# Fitting a nanobody to ribosomal protein uS7

How can a binder cover nonpolar surface while satisfying the charges and backbone groups beside it? This site on uS7, a protein of the bacterial small ribosomal subunit, mixes all three, and each polar group that loses water needs another partner.

Target sequence: MPRKGHVRKRDSLLDTRFGNLAVTKFINKVMLDGKKSTAEKIVYEALDKAAEKLGVEPIEVFNKAMENVKPLVEVRSRRVGGATYQVPVEVAPARAQALAIRWIISYSRGKKGMPMNERLSREFIDAYKGEGSSIKKREDTHKMAEANRAFAHYRW

Starting nanobody: DVQLVESGGGSVQAGGSLRLSCAASGRISDNFKLAWFRQAPGKEREFVVAIMLALGLKSYADSVKGRFTISVDNAKDTVYLQMNSLKPEDTAVYYCAAKDNNYDGDDSPSYWGLGTQVTVSS

Structure prediction before any mutation:
């Protein structure tokens, strides 16, 4: 009996240049209207521009920017006795990567007056240096967890 | 799976100190939340202290703040609770607990030790 609503894995074909799963996931998140080759070009141009300015390899830009942006802790809502609390929790590796991808892309899209490859390049440079909007978001996420440390045991 | 074994409990006079140890059978990683809980006779189990290893973020119950210190030796996979200025109301069975947050989701596994008795006499 066939099942309705099959859950399909995302396309796991690796990016053509680096063969890197994290880069592939990043490109897929940039992609609009299924235009993967356009998204690849944008990301590769952004990494090349950032790498030139930083004096390092493009894949090193990506890897370090991602590691710098990944949050270590966050808050999650939990109901306890009919009330809702912000409970600090450690961020699992897969979620940390997803958040870093999301933040870099969203803050890049918020930039004005330039094409997307330039927006991403600037965010990658800042993130590589431990600066910029994505890093600020990581810091604010950690500050929220720290402010709620009293509730750390509420998810036991 | 992680197994937790507490040690270092015993009897001490008020004002004294004890150091509890909790040996883990499995490796403790940065995605673990570690804690001590305690249960006095006739009372519900209560929170004492927690540490989130990723940021070294510590949280203490008000009743023990300034007197108790949690620490972790990752090389030995051991959690410690240094208890100073002990009071009779600290008398309880102390339990080591760990929560593994390497999982993506709300159902992170929890592990508990069997407990070690602490008795503080007047």
């Amino acid at each position: 009996m066939p099942r309705k609503g099959h859950v399909r894995k995302r396309d796991s074909l690796l990016d053509t240049r680096f063969g890197n799963l994290a880069v592939t996931k990043f490109i897929n998140k940039v992609m609009l209207d299924g235009k993967k080759s356009t998204a690849e070009k944008i990301v590769y141009e952004a990494l090349d521009k950032a790498a030139e300015k930083l004096g390092v390899e493009p894949i090193e830009v990506f890897n370090k920017a991602m590691e710098n942006v990944k949050p270590l802790v966050e808050v999650r809502s939990r109901r306890v006795g009919g009330a809702t609390y912000q409970v600090p929790v450690e961020v699992a590796p897969a979620r940390a990567q997803a958040l870093a991808i999301r933040w870099i892309i969203s803050y890049s899209r918020g930039k004005k007056g330039m094409p997307m490859n330039e927006r991403l390049s600037r965010e990658f440079i800042d993130a590589y240096k431990g600066e910029g909007s994505s890093i600020k978001k990581r810091e604010d996420t950690h500050k929220m967890a720290e402010a709620n440390r009293a509730f750390a045991h509420y998810r036991w | 799976d992680v197994q937790l074994v507490e040690s270092g409990g015993g009897s001490v006079q008020a004002g004294g100190s004890l150091r509890l140890s909790c040996a883990a059978s499995g490796r403790i990683s940065d995605n673990f939340k570690l804690a001590w809980f305690r249960q006095a006779p006739g009372k519900e189990r209560e929170f004492v202290v927690a540490i989130m290893l990723a940021l070294g973020l510590k949280s203490y119950a008000d009743s023990v703040k300034g007197r108790f210190t949690i620490s972790v030796d990752n090389a030995k996979d051991t959690v410690y609770l240094q208890m100073n200025s002990l009071k009779p109301e600290d008398t309880a069975v102390y339990y080591c607990a760990a929560k593994d947050n390497n999982y993506d989701g709300d159902d992170s596994p929890s592990y508990w030790g069997l407990g070690t008795q602490v008795t503080v006499s007047s």

All structures and shifts in binding here come from computation, not experiment. Residues are numbered sequentially along each chain, rather than by an antibody scheme. Each mutant is made from, and compared with, the best design so far, called the incumbent.

## CDR1 and CDR2 against helix and strand

Problem: The binder's Leu57 lies against the target's Ala145, Glu146 and Arg149. What does L57V do?

Solution: It is expected to reduce affinity sharply, and no reliable binding mode emerges. Valine is also nonpolar, but may be too short to reach this surface.

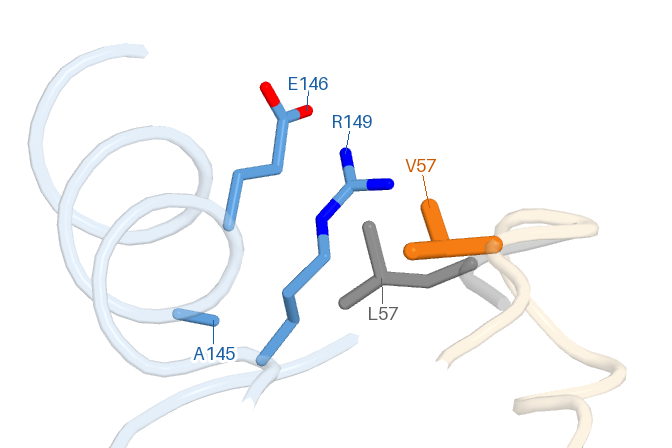
L57V overlaid on the incumbent's pose near target Ala145, Glu146 and Arg149, with the old side chain gray, the new one orange and target residues blue. Here and below, any dashes link polar atoms that lie close in one sampled model; a bond that most other predictions lack is treated as absent in the text.

Problem: The binder's Lys33 hydrogen-bonds to the target backbone at Pro88 and Ala152 and contacts Glu90 and Trp156. Binder Ser110 grazes Trp156. How do K33Y and S110G fare together?

Solution: The modelled interaction gets weaker. Tyr33 bonds to the target backbone at Pro88 and Val89 but gives up Ala152. Glu90 gains bonds to the binder's backbone while losing one to its Asn101. This rearrangement may be costly, though glycine could share the blame.

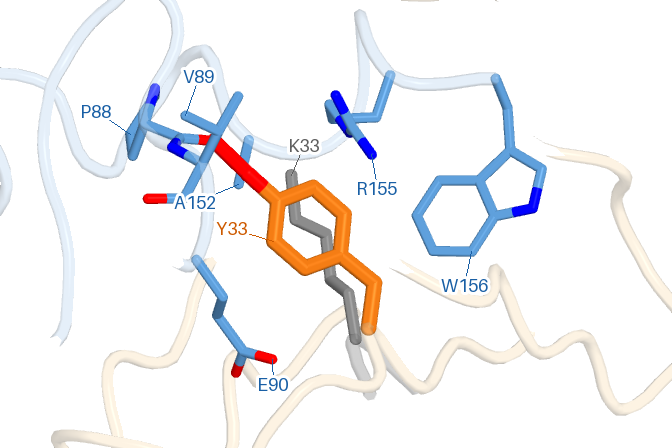
K33Y beside target Pro88, Val89, Glu90, Ala152 and Trp156.

Problem: The binder's Leu55 touches target Val73 and His142, while Leu57 covers the end of the target helix. What follows from L55F with L57E?

Solution: The pair is predicted to diminish binding greatly. The mutant cannot be placed with confidence, so crowding by phenylalanine and repulsion from target Glu146 are only possibilities.

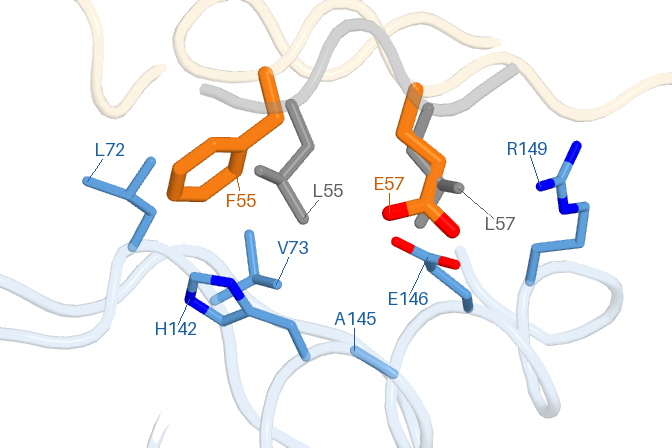
L55F and L57E overlaid on the incumbent's pose near target Val73, His142, Glu146 and Arg149.

## Around the target's terminal tryptophan

Problem: Binder Ala97 rests against target Trp156, which Ser110 hardly reaches. What happens with A97S and S110P?

Solution: The modelled interaction gets stronger, and this mutant becomes the incumbent. Ser97 adds a hydrogen bond to Trp156, Pro110 packs against it, and binder Ala54 meets target Leu72. A polar partner and a nonpolar ring plausibly both suit tryptophan, but their contributions cannot be separated here.

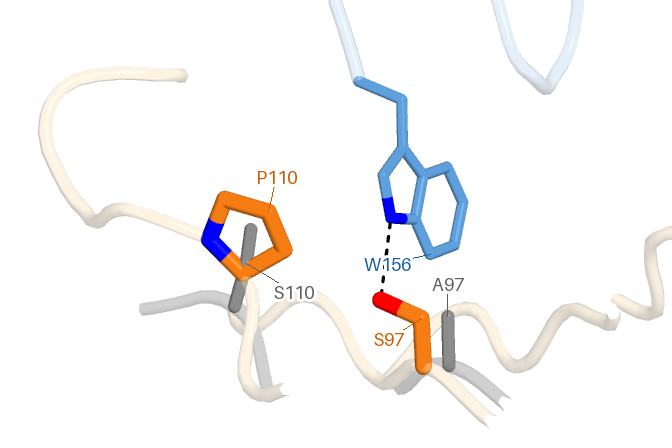
A97S and S110P around target Trp156.

Problem: Binder Ser97 now touches and hydrogen-bonds to target Trp156. What is the effect of S97G?

Solution: Expected affinity falls steeply. Gly97 scarcely reaches the tryptophan. Binder Met52 and Ser59 gain contacts, but Lys33 loses its bond to target Pro88, and binder Asp106 its salt bridge to target Arg78. Removing the side chain probably leaves a gap and shifts the interface.

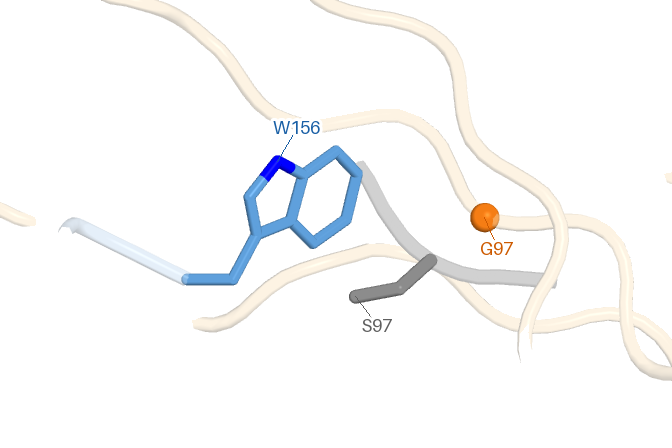
S97G beside target Trp156.

Problem: Binder Lys33 bonds to the target backbone at Pro88 and Ala152, touches Val89 and Trp156, and bonds through its own backbone to Glu90. How does K33R fare?

Solution: It is predicted to boost binding and is carried forward. Arg33 keeps the bonds to Pro88 and Ala152 and forms a salt bridge with Glu90. Its broad guanidinium group seems able to serve backbone and acid at once. Elsewhere, binder Met52 gains target Ala152, while Ala54 leaves Leu72.

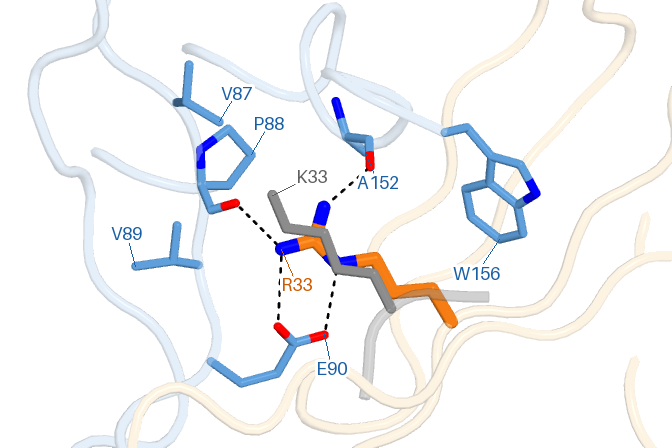
K33R among target Pro88, Val89, Glu90, Ala152 and Trp156.

## CDR2 along the end of the helix

Problem: Binder Leu55 contacts target Val73, His142 and Glu146, and Leu57 contacts Ala145, Glu146 and Arg149. What about L55F with L57K?

Solution: The modelled interaction gets much weaker, with no dependable pose. Either charge at position 57 has now fared badly alongside Phe55, although the phenylalanine could contribute to both results.

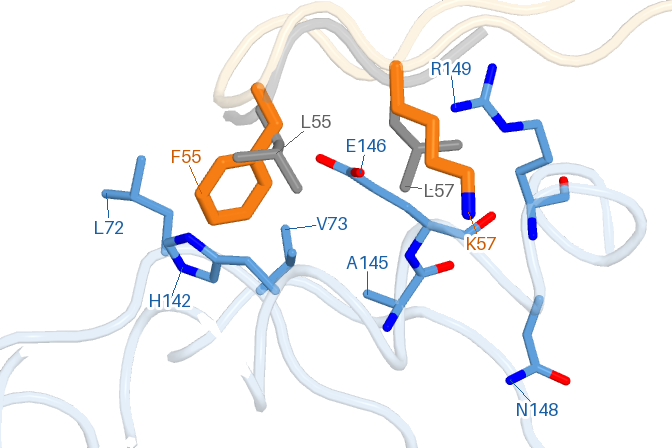
L55F and L57K overlaid on the incumbent's pose near target Val73, His142, Glu146 and Arg149.

Problem: Binder Met52 nestles among target Val73, Pro88, Val89, Glu90 and Ala152, and Leu57 sits on the helix end. What do M52I and L57K do together?

Solution: They are expected to reduce affinity severely, and the complex is too uncertain to inspect. Branched isoleucine may fit less well than flexible methionine, but the lysine alone might explain the loss.

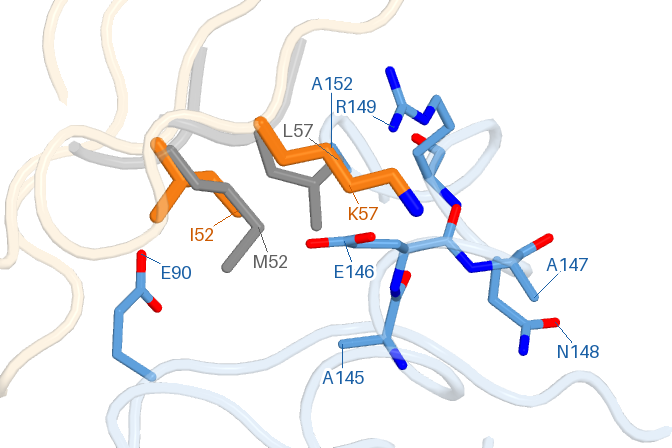
M52I and L57K overlaid on the incumbent's pose near target Glu90, Glu146, Arg149 and Ala152.

Problem: Binder Leu57 touches both acidic Glu146 and basic Arg149 on the target. What does L57R do alone?

Solution: Predicted binding drops sharply, again without a trustworthy pose. Taken with the valine result, this suggests that the patch needs a nonpolar group of leucine's reach, perhaps to cover the hydrocarbon portions of those charged residues.

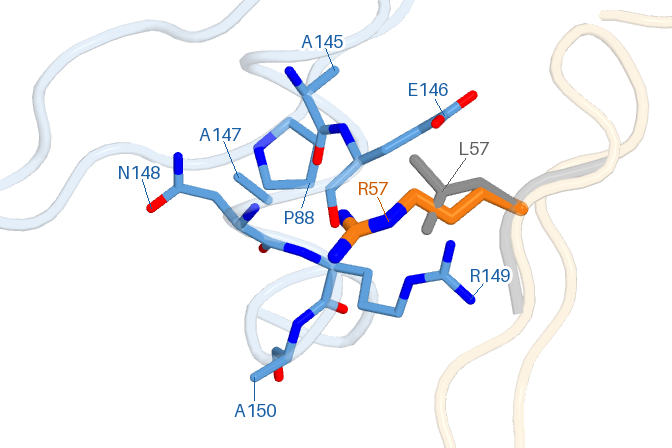
L57R overlaid on the incumbent's pose near target Ala145, Glu146 and Arg149.

Problem: Binder Ser59 hydrogen-bonds to the backbone of target Arg149. How does S59T compare?

Solution: It is predicted to diminish binding. Thr59 keeps the bond and adds packing against target Arg149 and Ala150, so the contacts do not explain the decline.

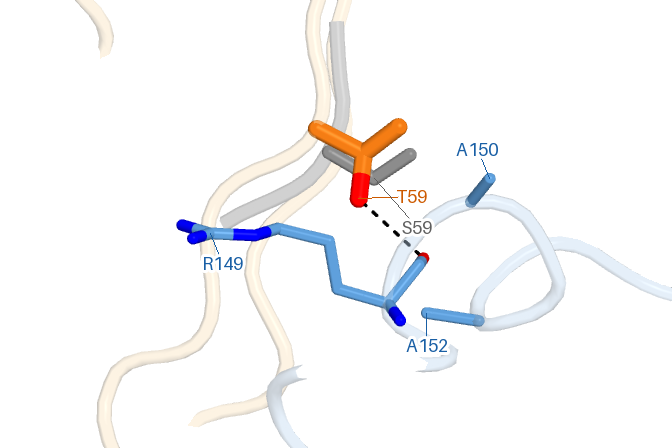
S59T beside target Arg149, Ala150 and Ala152.

Problem: Binder Leu55 lies against target Val73, His142 and Glu146, and Pro110 against Trp156. What comes of L55H with P110S?

Solution: The modelled interaction gets weaker. His55 keeps those neighbors and bonds to Glu146, but Ser110 only brushes Trp156, and binder Met52 loses target Ala152. The lost packing may outweigh the new bond, though neither change is isolated.

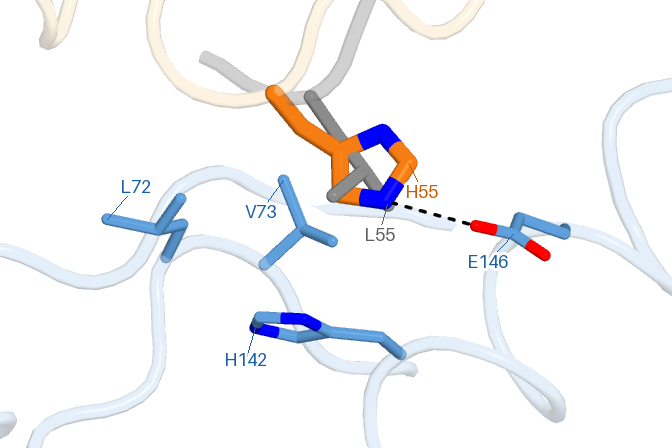
L55H among target Leu72, Val73, His142 and Glu146.

## CDR2 and CDR3 across the target's loops and helices

Problem: Neither Ala50 nor Asp100 of the binder makes lasting contact with the target. What do A50V and D100E bring?

Solution: Together they are expected to enhance affinity, and both enter the incumbent. Val50 reaches target Ala152 and Trp156, and binder Ser59 settles against Arg149. Glu100 still has no stable partner. Space filling by valine is the likelier explanation, but neither change is tested alone.

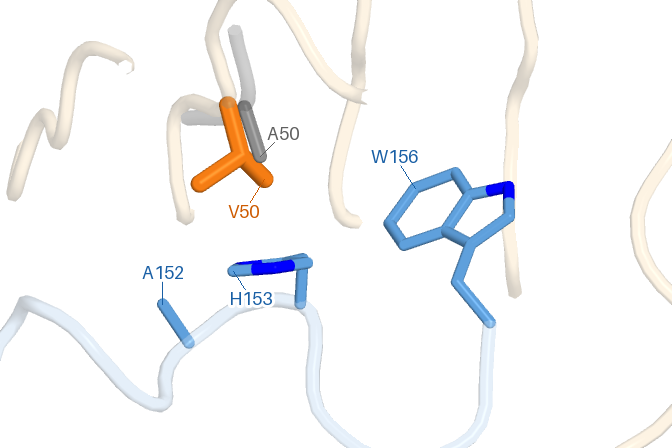
A50V beside target Ala152, His153 and Trp156.

Problem: Binder Ser97 touches and bonds to target Trp156, whereas Gly105 has no regular target contact. What happens with S97T and G105S?

Solution: Predicted binding is essentially unchanged, and the incumbent stays. Thr97 preserves the bond and the packing, and Ser105 gains no steady contact. Position 97 appears to accept either small hydroxyl side chain.

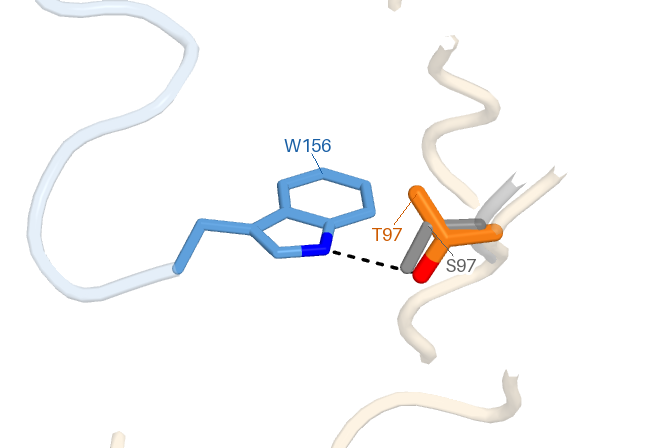
S97T beside target Trp156.

Problem: Binder Leu55 rests on target Val73 and His142. What is the effect of L55D?

Solution: The modelled interaction gets far weaker, and no convincing arrangement is found. Aspartate probably pays to shed water beside Val73, and target Glu146 may repel it.

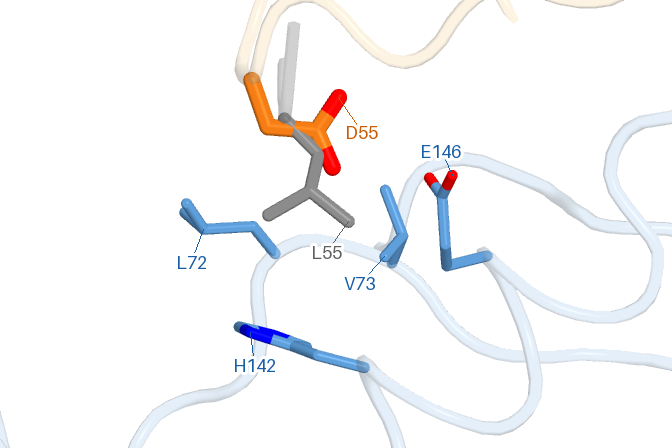
L55D near target Leu72, Val73, His142 and Glu146.

Problem: Binder Tyr103 spreads over target Glu90, Val91, Ala92 and Pro93, while Leu57 covers Ala145, Glu146 and Arg149. How do L57E and Y103L fare?

Solution: They are predicted to diminish binding greatly. Glu57 forms a salt bridge with Arg149 but sits near the like charge of Glu146, and Leu103 merely skims Ala92. Binder Asn101 gains a bond to the Glu90 backbone, while Met52 loses target Val73. Repulsion and lost aromatic packing may both contribute.

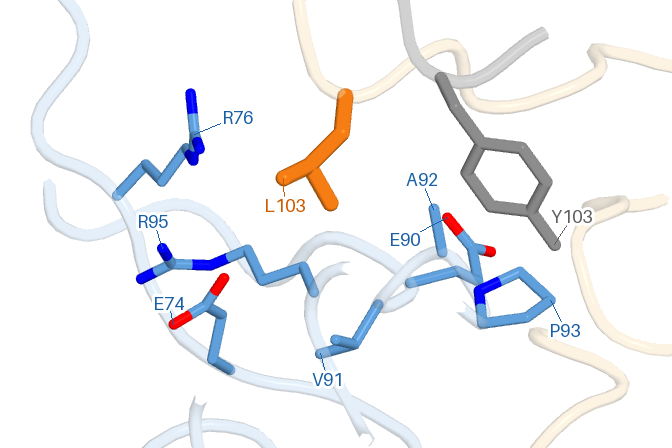
Y103L near target Glu90, Val91, Ala92 and Pro93.

Problem: Binder Val50 and Lys99 both touch target Trp156, and Val50 also meets Ala152. What follows from V50K with K99E?

Solution: Expected affinity falls heavily, leaving no reliable pose. A charge at position 50 may be hard to bury, and glutamate may cover the tryptophan less well than lysine's longer chain.

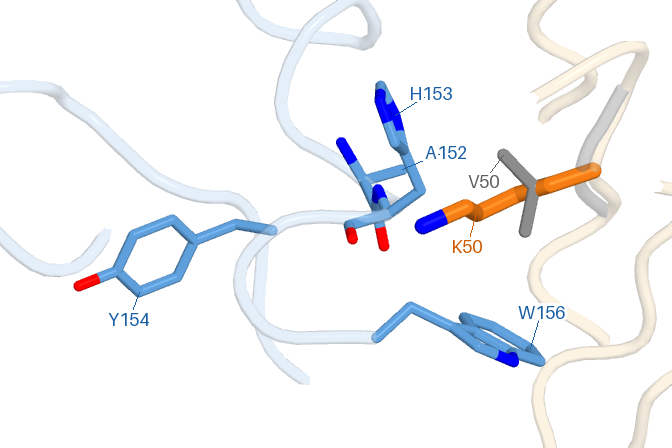
V50K overlaid on the incumbent's pose near target Ala152, His153, Tyr154 and Trp156.

Problem: Binder Lys58 bonds through its backbone to target Arg149, and Ala98 makes only glancing contact with Trp156. What do K58D and A98F do?

Solution: The pair is expected to reduce affinity. Asp58 keeps the backbone bond and adds a salt bridge to Arg149, while Phe98 still hardly meets Trp156. These contacts leave the loss unexplained, though the bulky ring might disturb the nanobody itself.

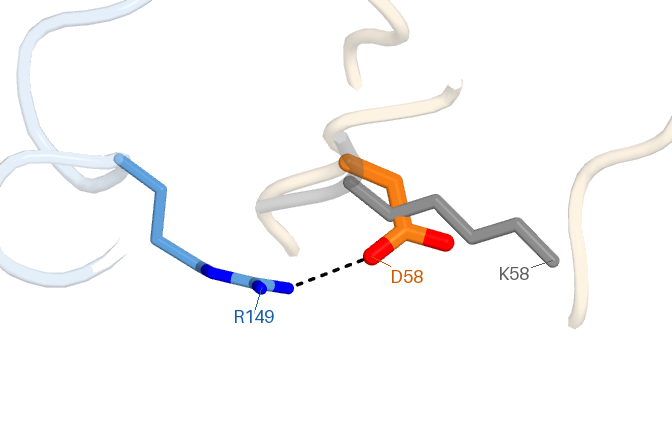
K58D beside target Arg149.

## The interface as a whole

The best design carries K33R, A50V, A97S, D100E and S110P. It is predicted to bind far more strongly than the starting nanobody, and its interface is modelled with confidence.

Final sequence: DVQLVESGGGSVQAGGSLRLSCAASGRISDNFRLAWFRQAPGKEREFVVVIMLALGLKSYADSVKGRFTISVDNAKDTVYLQMNSLKPEDTAVYYCSAKENNYDGDDSPPYWGLGTQVTVSS

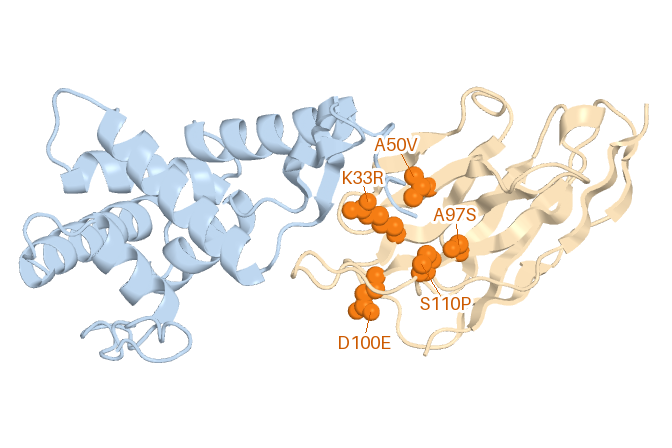
The final complex, with the target pale blue, the binder pale orange and the side chains that differ from the start as orange spheres.

The predictions favor a binder that encloses target Trp156. The nanobody's Ala35, Phe37, Lys99 and Trp112 line this pocket from the outset. The favored additions are compact nonpolar residues at 50 and 110 and a small hydroxyl side chain at 97, although each arrives as part of a pair.

Along the target's strand and loop from Pro88 to Pro93, the models prefer arginine at binder position 33, where it pairs with Glu90 while bonding to the target backbone. Flexible Met52 and aromatic Tyr103 supply the binder's packing there. At the helix end, the models favor leucine at binder positions 55 and 57, and serine over threonine at 59.

The predictions argue against charge or a shorter side chain at 57, aspartate at 55 and glycine at 97. They also caution against trusting a new hydrogen bond or salt bridge by itself, since the favored mutants add contacts while keeping the main nonpolar packing in place.